Student: How does a small protein grip a stretch of beta sheet where greasy side chains lie among acids and arginines? That is the problem posed by this site on the exo-alpha-sialidase of Streptantibioticus silvisoli.

The target is: MTARCSLLQPPGGPLLFAGPADPAARQTMALRASTDGGRTWTPVRTLSQLPAGYSDLERTAAGEVGVLYETGTATSYDRIAFVRIPLSTLEP

The starting minibinder is: DPSSNVPVTIRLEKLSEDEDDDDYNKTLDKIAEFMIRLLRKHGMTFISISPSKKGKKFIRDLVFFGSFKKIRKILKKNLKKLVAIN

Co-folded model of the target and the binder:
Amino acid sequence: MTARCSLLQPPGGPLLFAGPADPAARQTMALRASTDGGRTWTPVRTLSQLPAGYSDLERTAAGEVGVLYETGTATSYDRIAFVRIPLSTLEP
Amino acid sequence: DPSSNVPVTIRLEKLSEDEDDDDYNKTLDKIAEFMIRLLRKHGMTFISISPSKKGKKFIRDLVFFGSFKKIRKILKKNLKKLVAIN
Repeated sequence: MTARCSLLQPPGGPLLFAGPADPAARQTMALRASTDGGRTWTPVRTLSQLPAGYSDLERTAAGEVGVLYETGTATSYDRIAFVRIPLSTLEP
Repeated sequence: DPSSNVPVTIRLEKLSEDEDDDDYNKTLDKIAEFMIRLLRKHGMTFISISPSKKGKKFIRDLVFFGSFKKIRKILKKNLKKLVAIN
């Protein structure tokens, strides 16, 4: 079974989830945040509106998260992206 | 076909919330340099790097010739190093 989402709890920040906002259509790679332990989720960033594949999250020491993900126009794996995003921009 | 050797684009992005765009671009260039060395070490051929900007988003598009599947695995394995670059 292939995992297309990833989860990260940065110290002092919200729980973060990376994955397709439309998982049935496998598109729109997005970040969502939870401040209640994953009970509710708020969208905080759309990374790509294109088809979406795998994602991986990792925190930096400098108050950012790194997101490695797959996307593309014809398939979800035409391109790889790596983005570093300040955690301060990922609050609801 | 993710197993075939083809041109593969890797897009590096960093969103600028800080006032000093020069530091932001220096970090992107360091990440790009690390990726080029890493992927060349594993047999991929570096083809090109193209800088651009969209709004507050600074971008480097890297193109390598190689296997998408292999490139993905190598980058995932090195994700902690990628996020540690400053």

Tutor: It has to balance packing, charge and backbone hydrogen bonds. All structures and binding changes here are computed, not measured. Each variant mutates the binder and is compared with the reference, the best design so far.

Student: Binder Thr9 rests on target Arg79, and binder Leu75 on target Leu68 and Ile80. Would T9Y with L75F be an upgrade?

Tutor: No, the prediction is a wash. Tyr9 keeps its backbone bond to target Ile80 but leaves Arg79, while Phe75 covers the same partners as leucine.

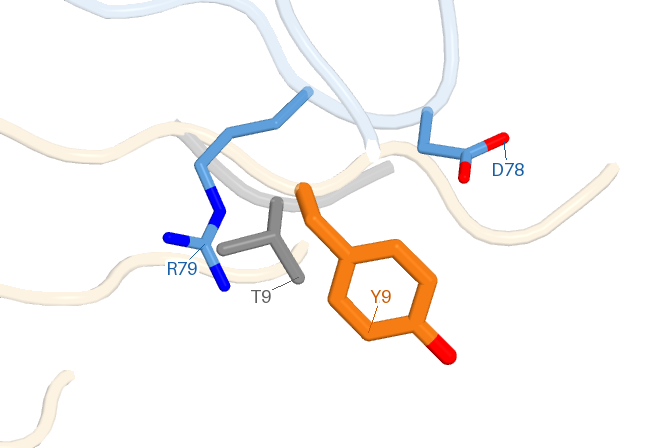
T9Y near target Asp78 and Arg79, with old side chains gray, new ones orange and target residues blue. Throughout, dashed lines are the polar contacts of just the one model drawn; a bond that most other predictions lack is treated as absent in the text.

Student: Binder Leu79 lies against target Asp56, Glu58 and Phe82. True or false: L79A, together with L75D on the same helix, strengthens binding.

Tutor: False; predicted binding is far weaker, with no reliable placement of the binder. Burying an acid and shortening a leucine could both be costly.

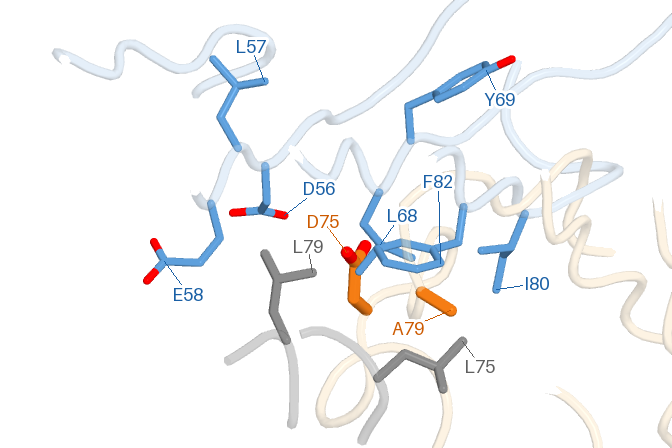
L79A and L75D overlaid on the reference pose, near target Leu68, Ile80 and Phe82.

Student: Binder Thr27 only grazes target Arg84. Does T27E, with T9A at the Arg79 contact, strengthen or weaken binding?

Tutor: Neither; predicted binding stays about the same. Glu27 pairs with Arg84 but approaches target Glu64, so the charges may offset. Ala9 keeps the backbone bond.

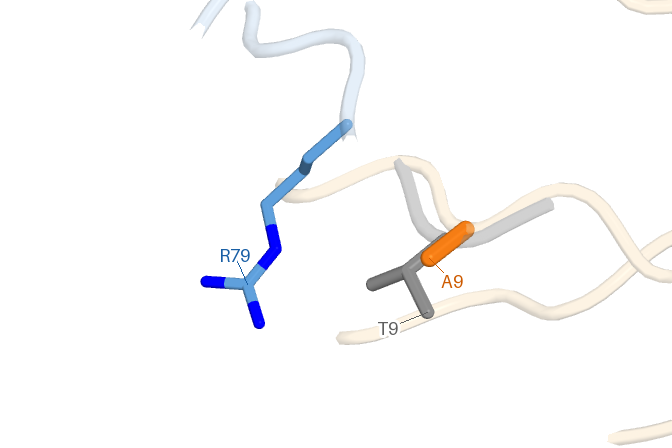
T9A beside target Arg79.

Student: Binder Met35 touches target Phe82. Should I order M35I with L75P, again replacing the leucine on Ile80?

Tutor: Expect far worse binding; no dependable complex emerges. Proline probably disrupts the helix as well as the greasy contact, though its effect isn't isolated.

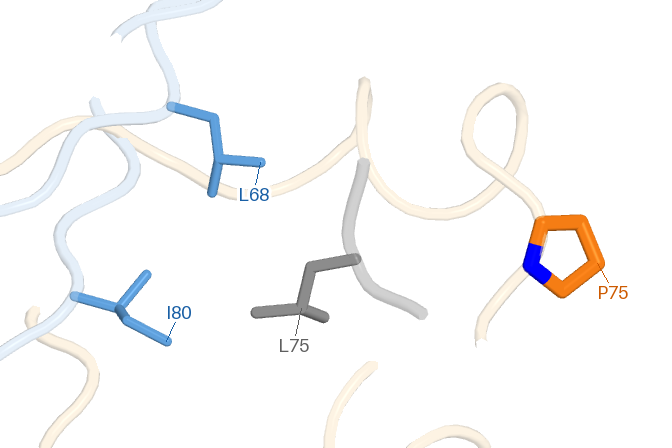
L75P overlaid on the reference pose, beside target Leu68 and Ile80.

Student: Binder Arg11 sits near target Arg79, and binder Arg72 forms a salt bridge with target Glu70. Is binding diminished by R11D with R72Y?

Tutor: No, it is predicted to be enhanced, and this becomes the reference. Asp11 turns repulsion into a salt bridge. Tyr72 nestles among target Tyr54, Asp56, Leu68, Tyr69, Glu70 and Ile80, hydrogen bonding to Asp56 and the Leu68 backbone. A ring with a polar tip plausibly suits that mixed surface, but either mutation could contribute.

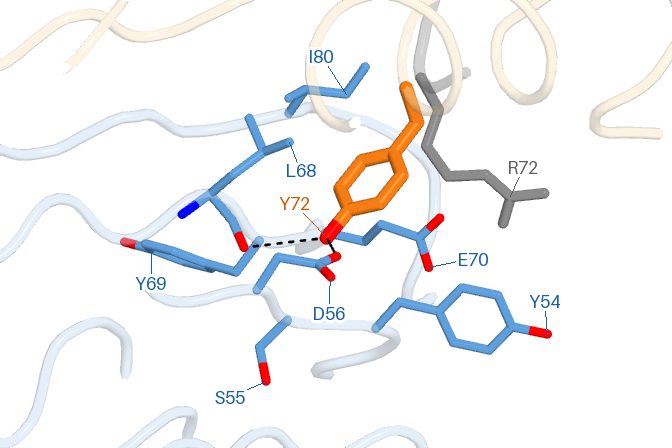
R72Y among target Tyr54, Asp56, Leu68, Glu70 and Ile80.

Student: Binder Lys54 skims target Leu47, while binder Phe68 spans target Glu70 and Tyr77 through Ile80. Do K54Y and F68I undermine the reference?

Tutor: No, the variant keeps pace in the prediction. Tyr54 of the binder finds no lasting partner. Ile68 gives up Glu70 and Tyr77, suggesting the ring is dispensable.

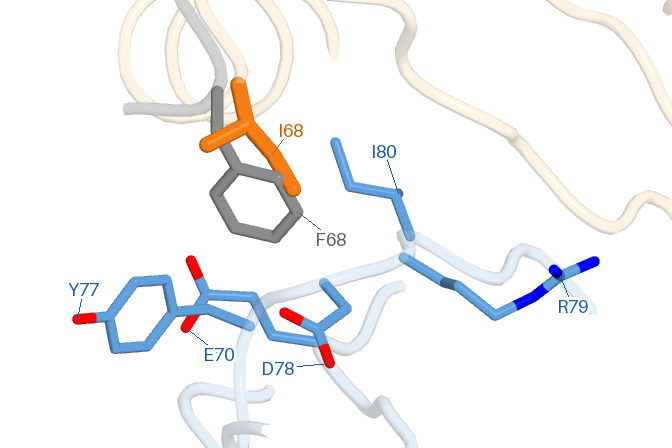
F68I near target Glu70, Tyr77 and Ile80.

Student: Binder Ile10 touches target Ile80, and binder Leu79 covers target Asp56 through Glu58, plus Phe82. Are I10R and L79K an upgrade?

Tutor: No, a large predicted downgrade. The binder shifts and Arg10 loses contact. Lys79 pairs with Glu58 but abandons Phe82, so a salt bridge seems poor compensation for lost hydrophobic packing.

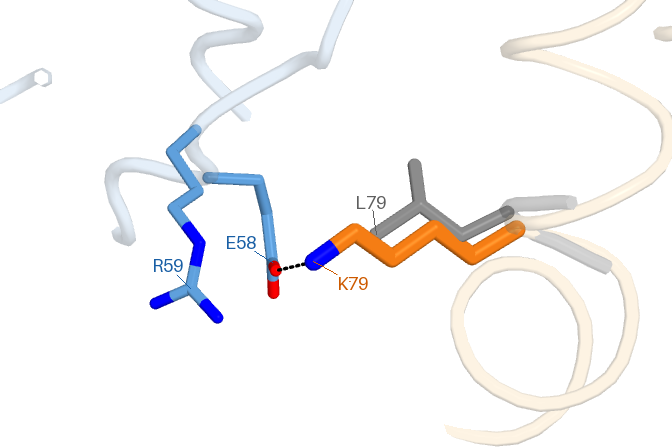
L79K near target Glu58 and Arg59, with the old binder overlaid on the new pose.

Student: Binder Asp1 has no steady partner, Thr9 meets target Arg79, and Glu13 bonds to the backbone of target Phe82 and Arg84. True or false: D1F, T9R and E13A strengthen binding.

Tutor: False; modelled binding gets weaker. Phe1 just brushes target Tyr77, and Ala13 keeps the backbone bonds. Arg9 puts positive charge beside Arg79, a plausible culprit since tyrosine and alanine were tolerated there.

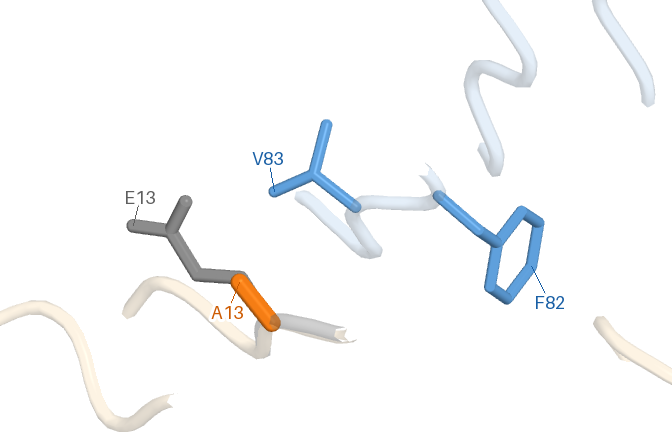
E13A beside target Phe82 and Val83.

Student: Binder Asp11 pairs with target Arg79, Leu12 touches target Phe82, and Ile71 touches target Ile80. Do D11Y, L12F and I71N strengthen or weaken binding?

Tutor: Neither, by prediction. Tyr11 hydrogen bonds to target Tyr69, Phe12 moves to target Arg84, and Asn71 stays on Ile80. The binder strand appears to slide, with Pro7 now bonding to Ile80, which may compensate for the lost salt bridge.

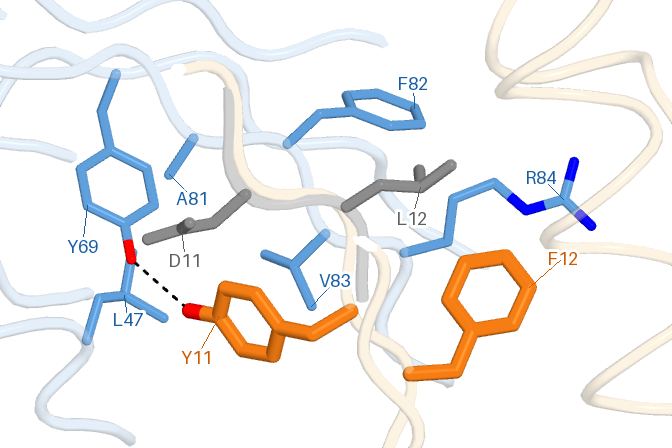
D11Y and L12F near target Tyr69, Phe82 and Arg84, with the old binder overlaid on the new pose.

Student: Binder Ile85 bonds through its backbone to target Arg84. If I order I85E with K54H, at the marginal Leu47 contact, is binding better or worse?

Tutor: It is expected to be about the same. Glu85 keeps that bond, which needs no particular side chain, and His54 makes no stable contact.

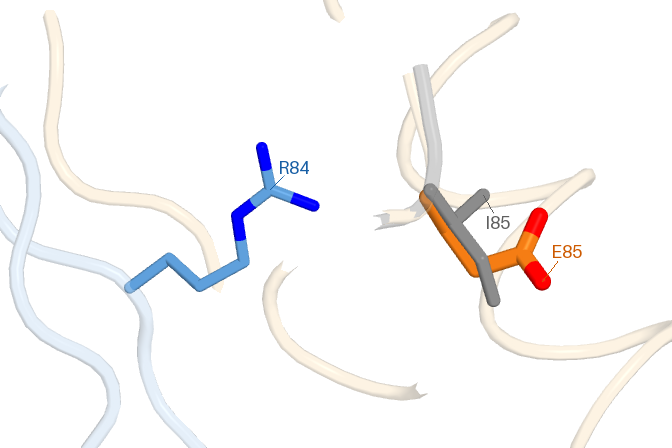
I85E beside target Arg84.

Student: Is binding diminished by D11K and F68L, changing the acid paired with target Arg79 and the ring over target Glu70?

Tutor: No, predicted binding is undiminished. Lys11 keeps the backbone bonds, and Leu68 of the binder retains most of the ring's contacts. The salt bridge looks optional, hinting that Tyr72 drove the earlier gain.

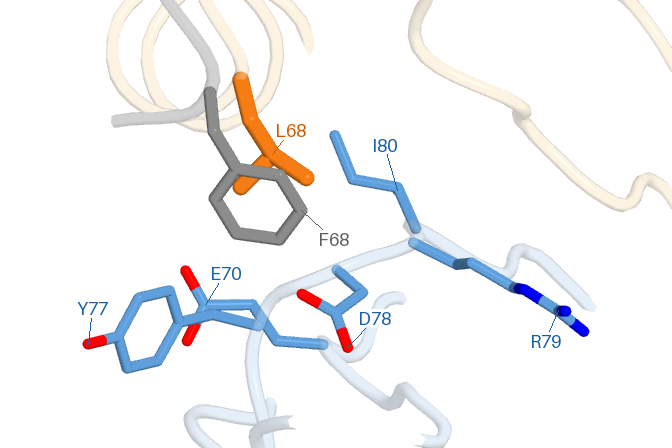
F68L near target Tyr77, Arg79 and Ile80.

Student: At those same two contacts, do D11E and F68K undermine the reference?

Tutor: No, computed binding keeps pace. Lys68 forms a salt bridge with target Glu70, and the strand slides again, bringing Glu11 to target Phe82 and Arg84. Both positions seem adaptable.

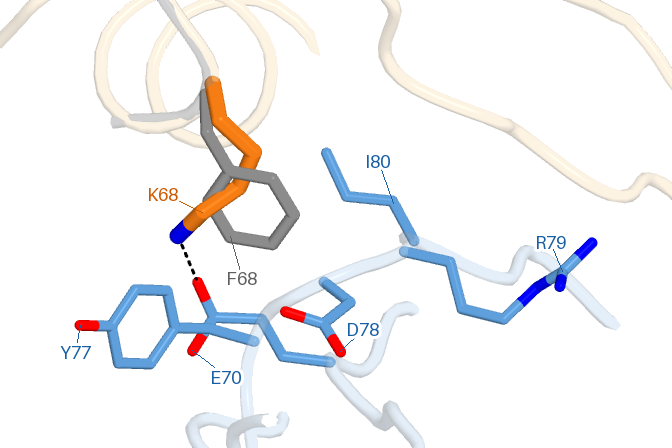
F68K near target Glu70, Tyr77 and Ile80.

Student: Binder Met35 touches target Phe82, Phe68 reaches target Glu70, and Lys80 pairs with target Glu58. Would M35L, F68Y and K80Y be an upgrade?

Tutor: No, more of a wash in the model. Leu35 loses contact, Tyr68 hydrogen bonds to Glu70, and Tyr80 rests on Glu58 without the charge pairing. Small gains and losses may cancel.

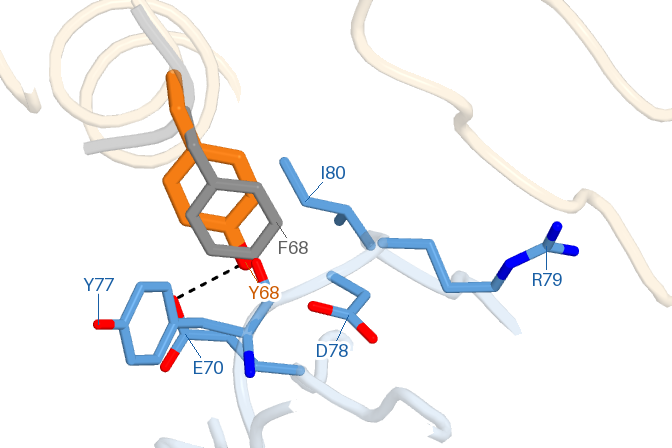
F68Y near target Glu70, Tyr77 and Ile80.

Student: Binder Glu13 pairs with the target's backbone, and Val83 sits against target Glu58, Arg59, Thr60 and Phe82. True or false: E13P with V83E strengthens binding.

Tutor: False; predicted binding weakens. Pro13, lacking an amide hydrogen, loses both backbone bonds. Glu83 gains hydrogen bonds but leaves Phe82 and nears target Glu64. Either change could be responsible.

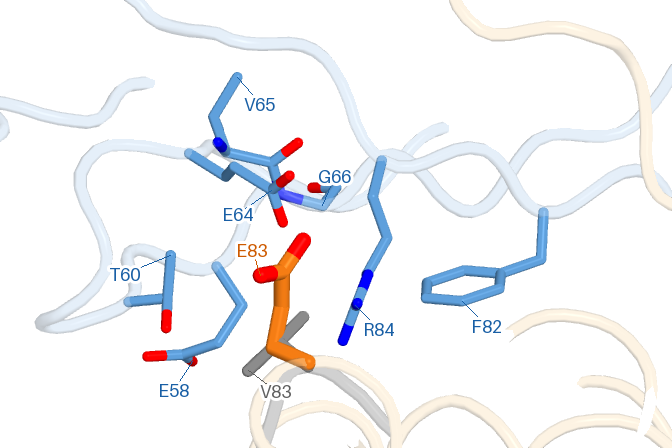
V83E among target Glu58, Thr60, Glu64 and Phe82.

Student: Binder Asn5 and Ser16 lie in loops with no steady target contact. Do N5P and S16N strengthen or weaken binding?

Tutor: They are predicted to strengthen it, giving a new reference. Neither new residue holds onto the target, but the strand slides, pairing binder Pro7 with target Ile80 and Thr9 with target Phe82. Similar slides brought no gain before, so the contacts don't explain this.

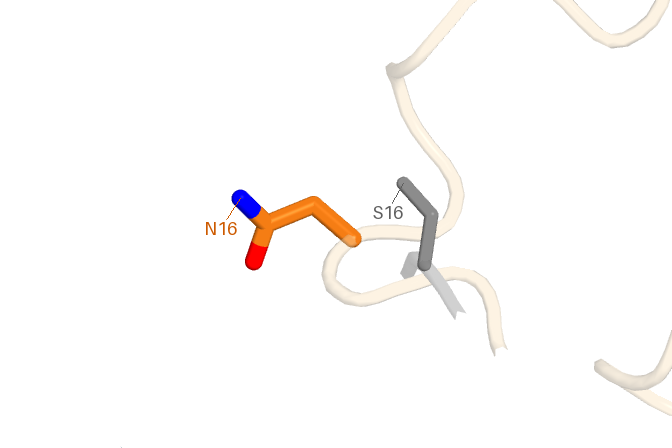
S16N, with the old binder overlaid on the new pose and no target residue close enough to draw.

Student: Binder Glu13 now meets target Arg45, Arg84 and Ile85, while Leu82 lies on target Phe82. Would ordering E13M with L82R get me better or worse binding?

Tutor: Neither, it is predicted to be about the same. The pose shifts, Met13 bonds to the backbone of Phe82 and Arg84, and Arg82 only grazes target Thr60. Binder Asp11 regains its salt bridge, perhaps offsetting the lost packing.

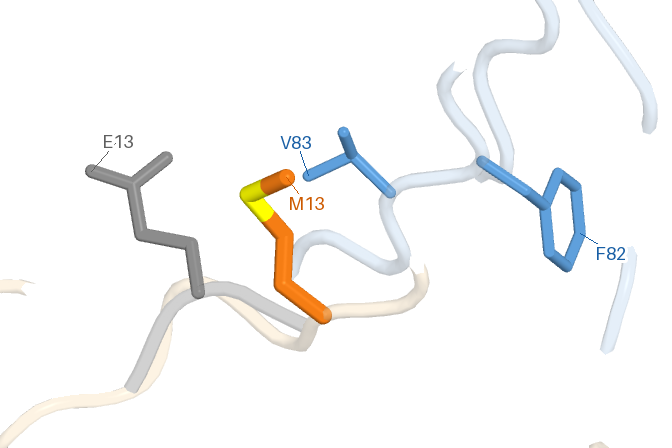
E13M beside target Phe82 and Val83, with the old binder overlaid on the new pose.

Student: Binder Ile31 touches target Phe82 and Arg84, Phe68 still spans target Glu70 and Tyr77 through Ile80, and Lys69 has no steady partner. Is binding diminished by I31S, F68A and K69R?

Tutor: No, the prediction is enhanced binding, so all three are kept. Ser31 hydrogen bonds to Arg84, Ala68 makes only glancing contact, and Arg69 makes none that lasts. The strand returns to its earlier alignment, and binder Asp1 and Pro2 meet Tyr77. The new hydrogen bond may help, but no mutation is isolated.

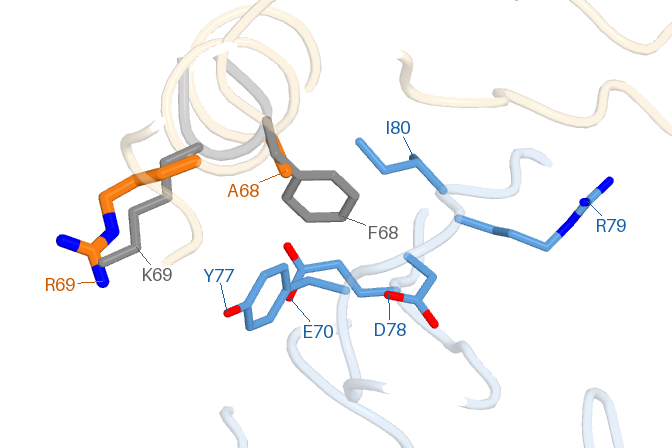
F68A and K69R near target Glu70, Tyr77 and Ile80.

Student: Which design is best overall?

Tutor: That last one, carrying N5P, R11D, S16N, I31S, F68A, K69R and R72Y. Its modelled interface is confident, and it is predicted to bind far better than the start.

Its sequence is: DPSSPVPVTIDLEKLNEDEDDDDYNKTLDKSAEFMIRLLRKHGMTFISISPSKKGKKFIRDLVFFGSARKIYKILKKNLKKLVAIN

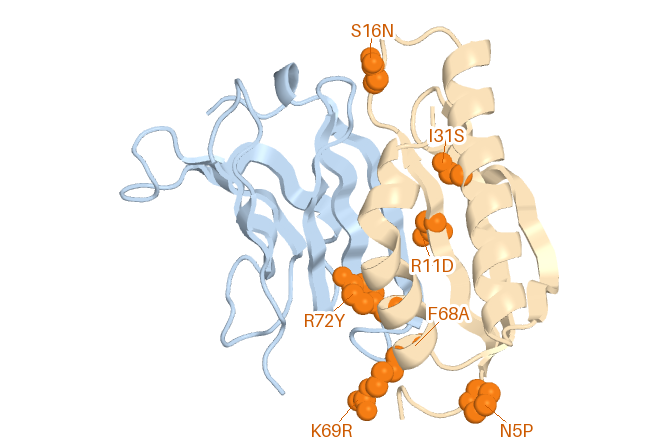
The final complex, with target pale blue, binder pale orange and side chains changed from the start as orange spheres.

Student: So what does this target want?

Tutor: The predictions favor a binder strand, roughly positions 9 to 15, whose backbone pairs with target Ile80, Phe82 and Arg84. Alongside it, they favor a helix with hydrophobic side chains at binder 75, 79 and 83 covering target Leu68 and Phe82, and tyrosine at 72 reaching Asp56 and Ile80. Binder positions 11 and 68 accept varied side chains, and serine at 31 can bond to Arg84.

The predictions disfavor variants with proline in the paired strand or that helix, charge at binder 10, 75, 79 or 83, or arginine at 9 facing target Arg79. Those mutations all came in combinations, so the blame on each remains an inference.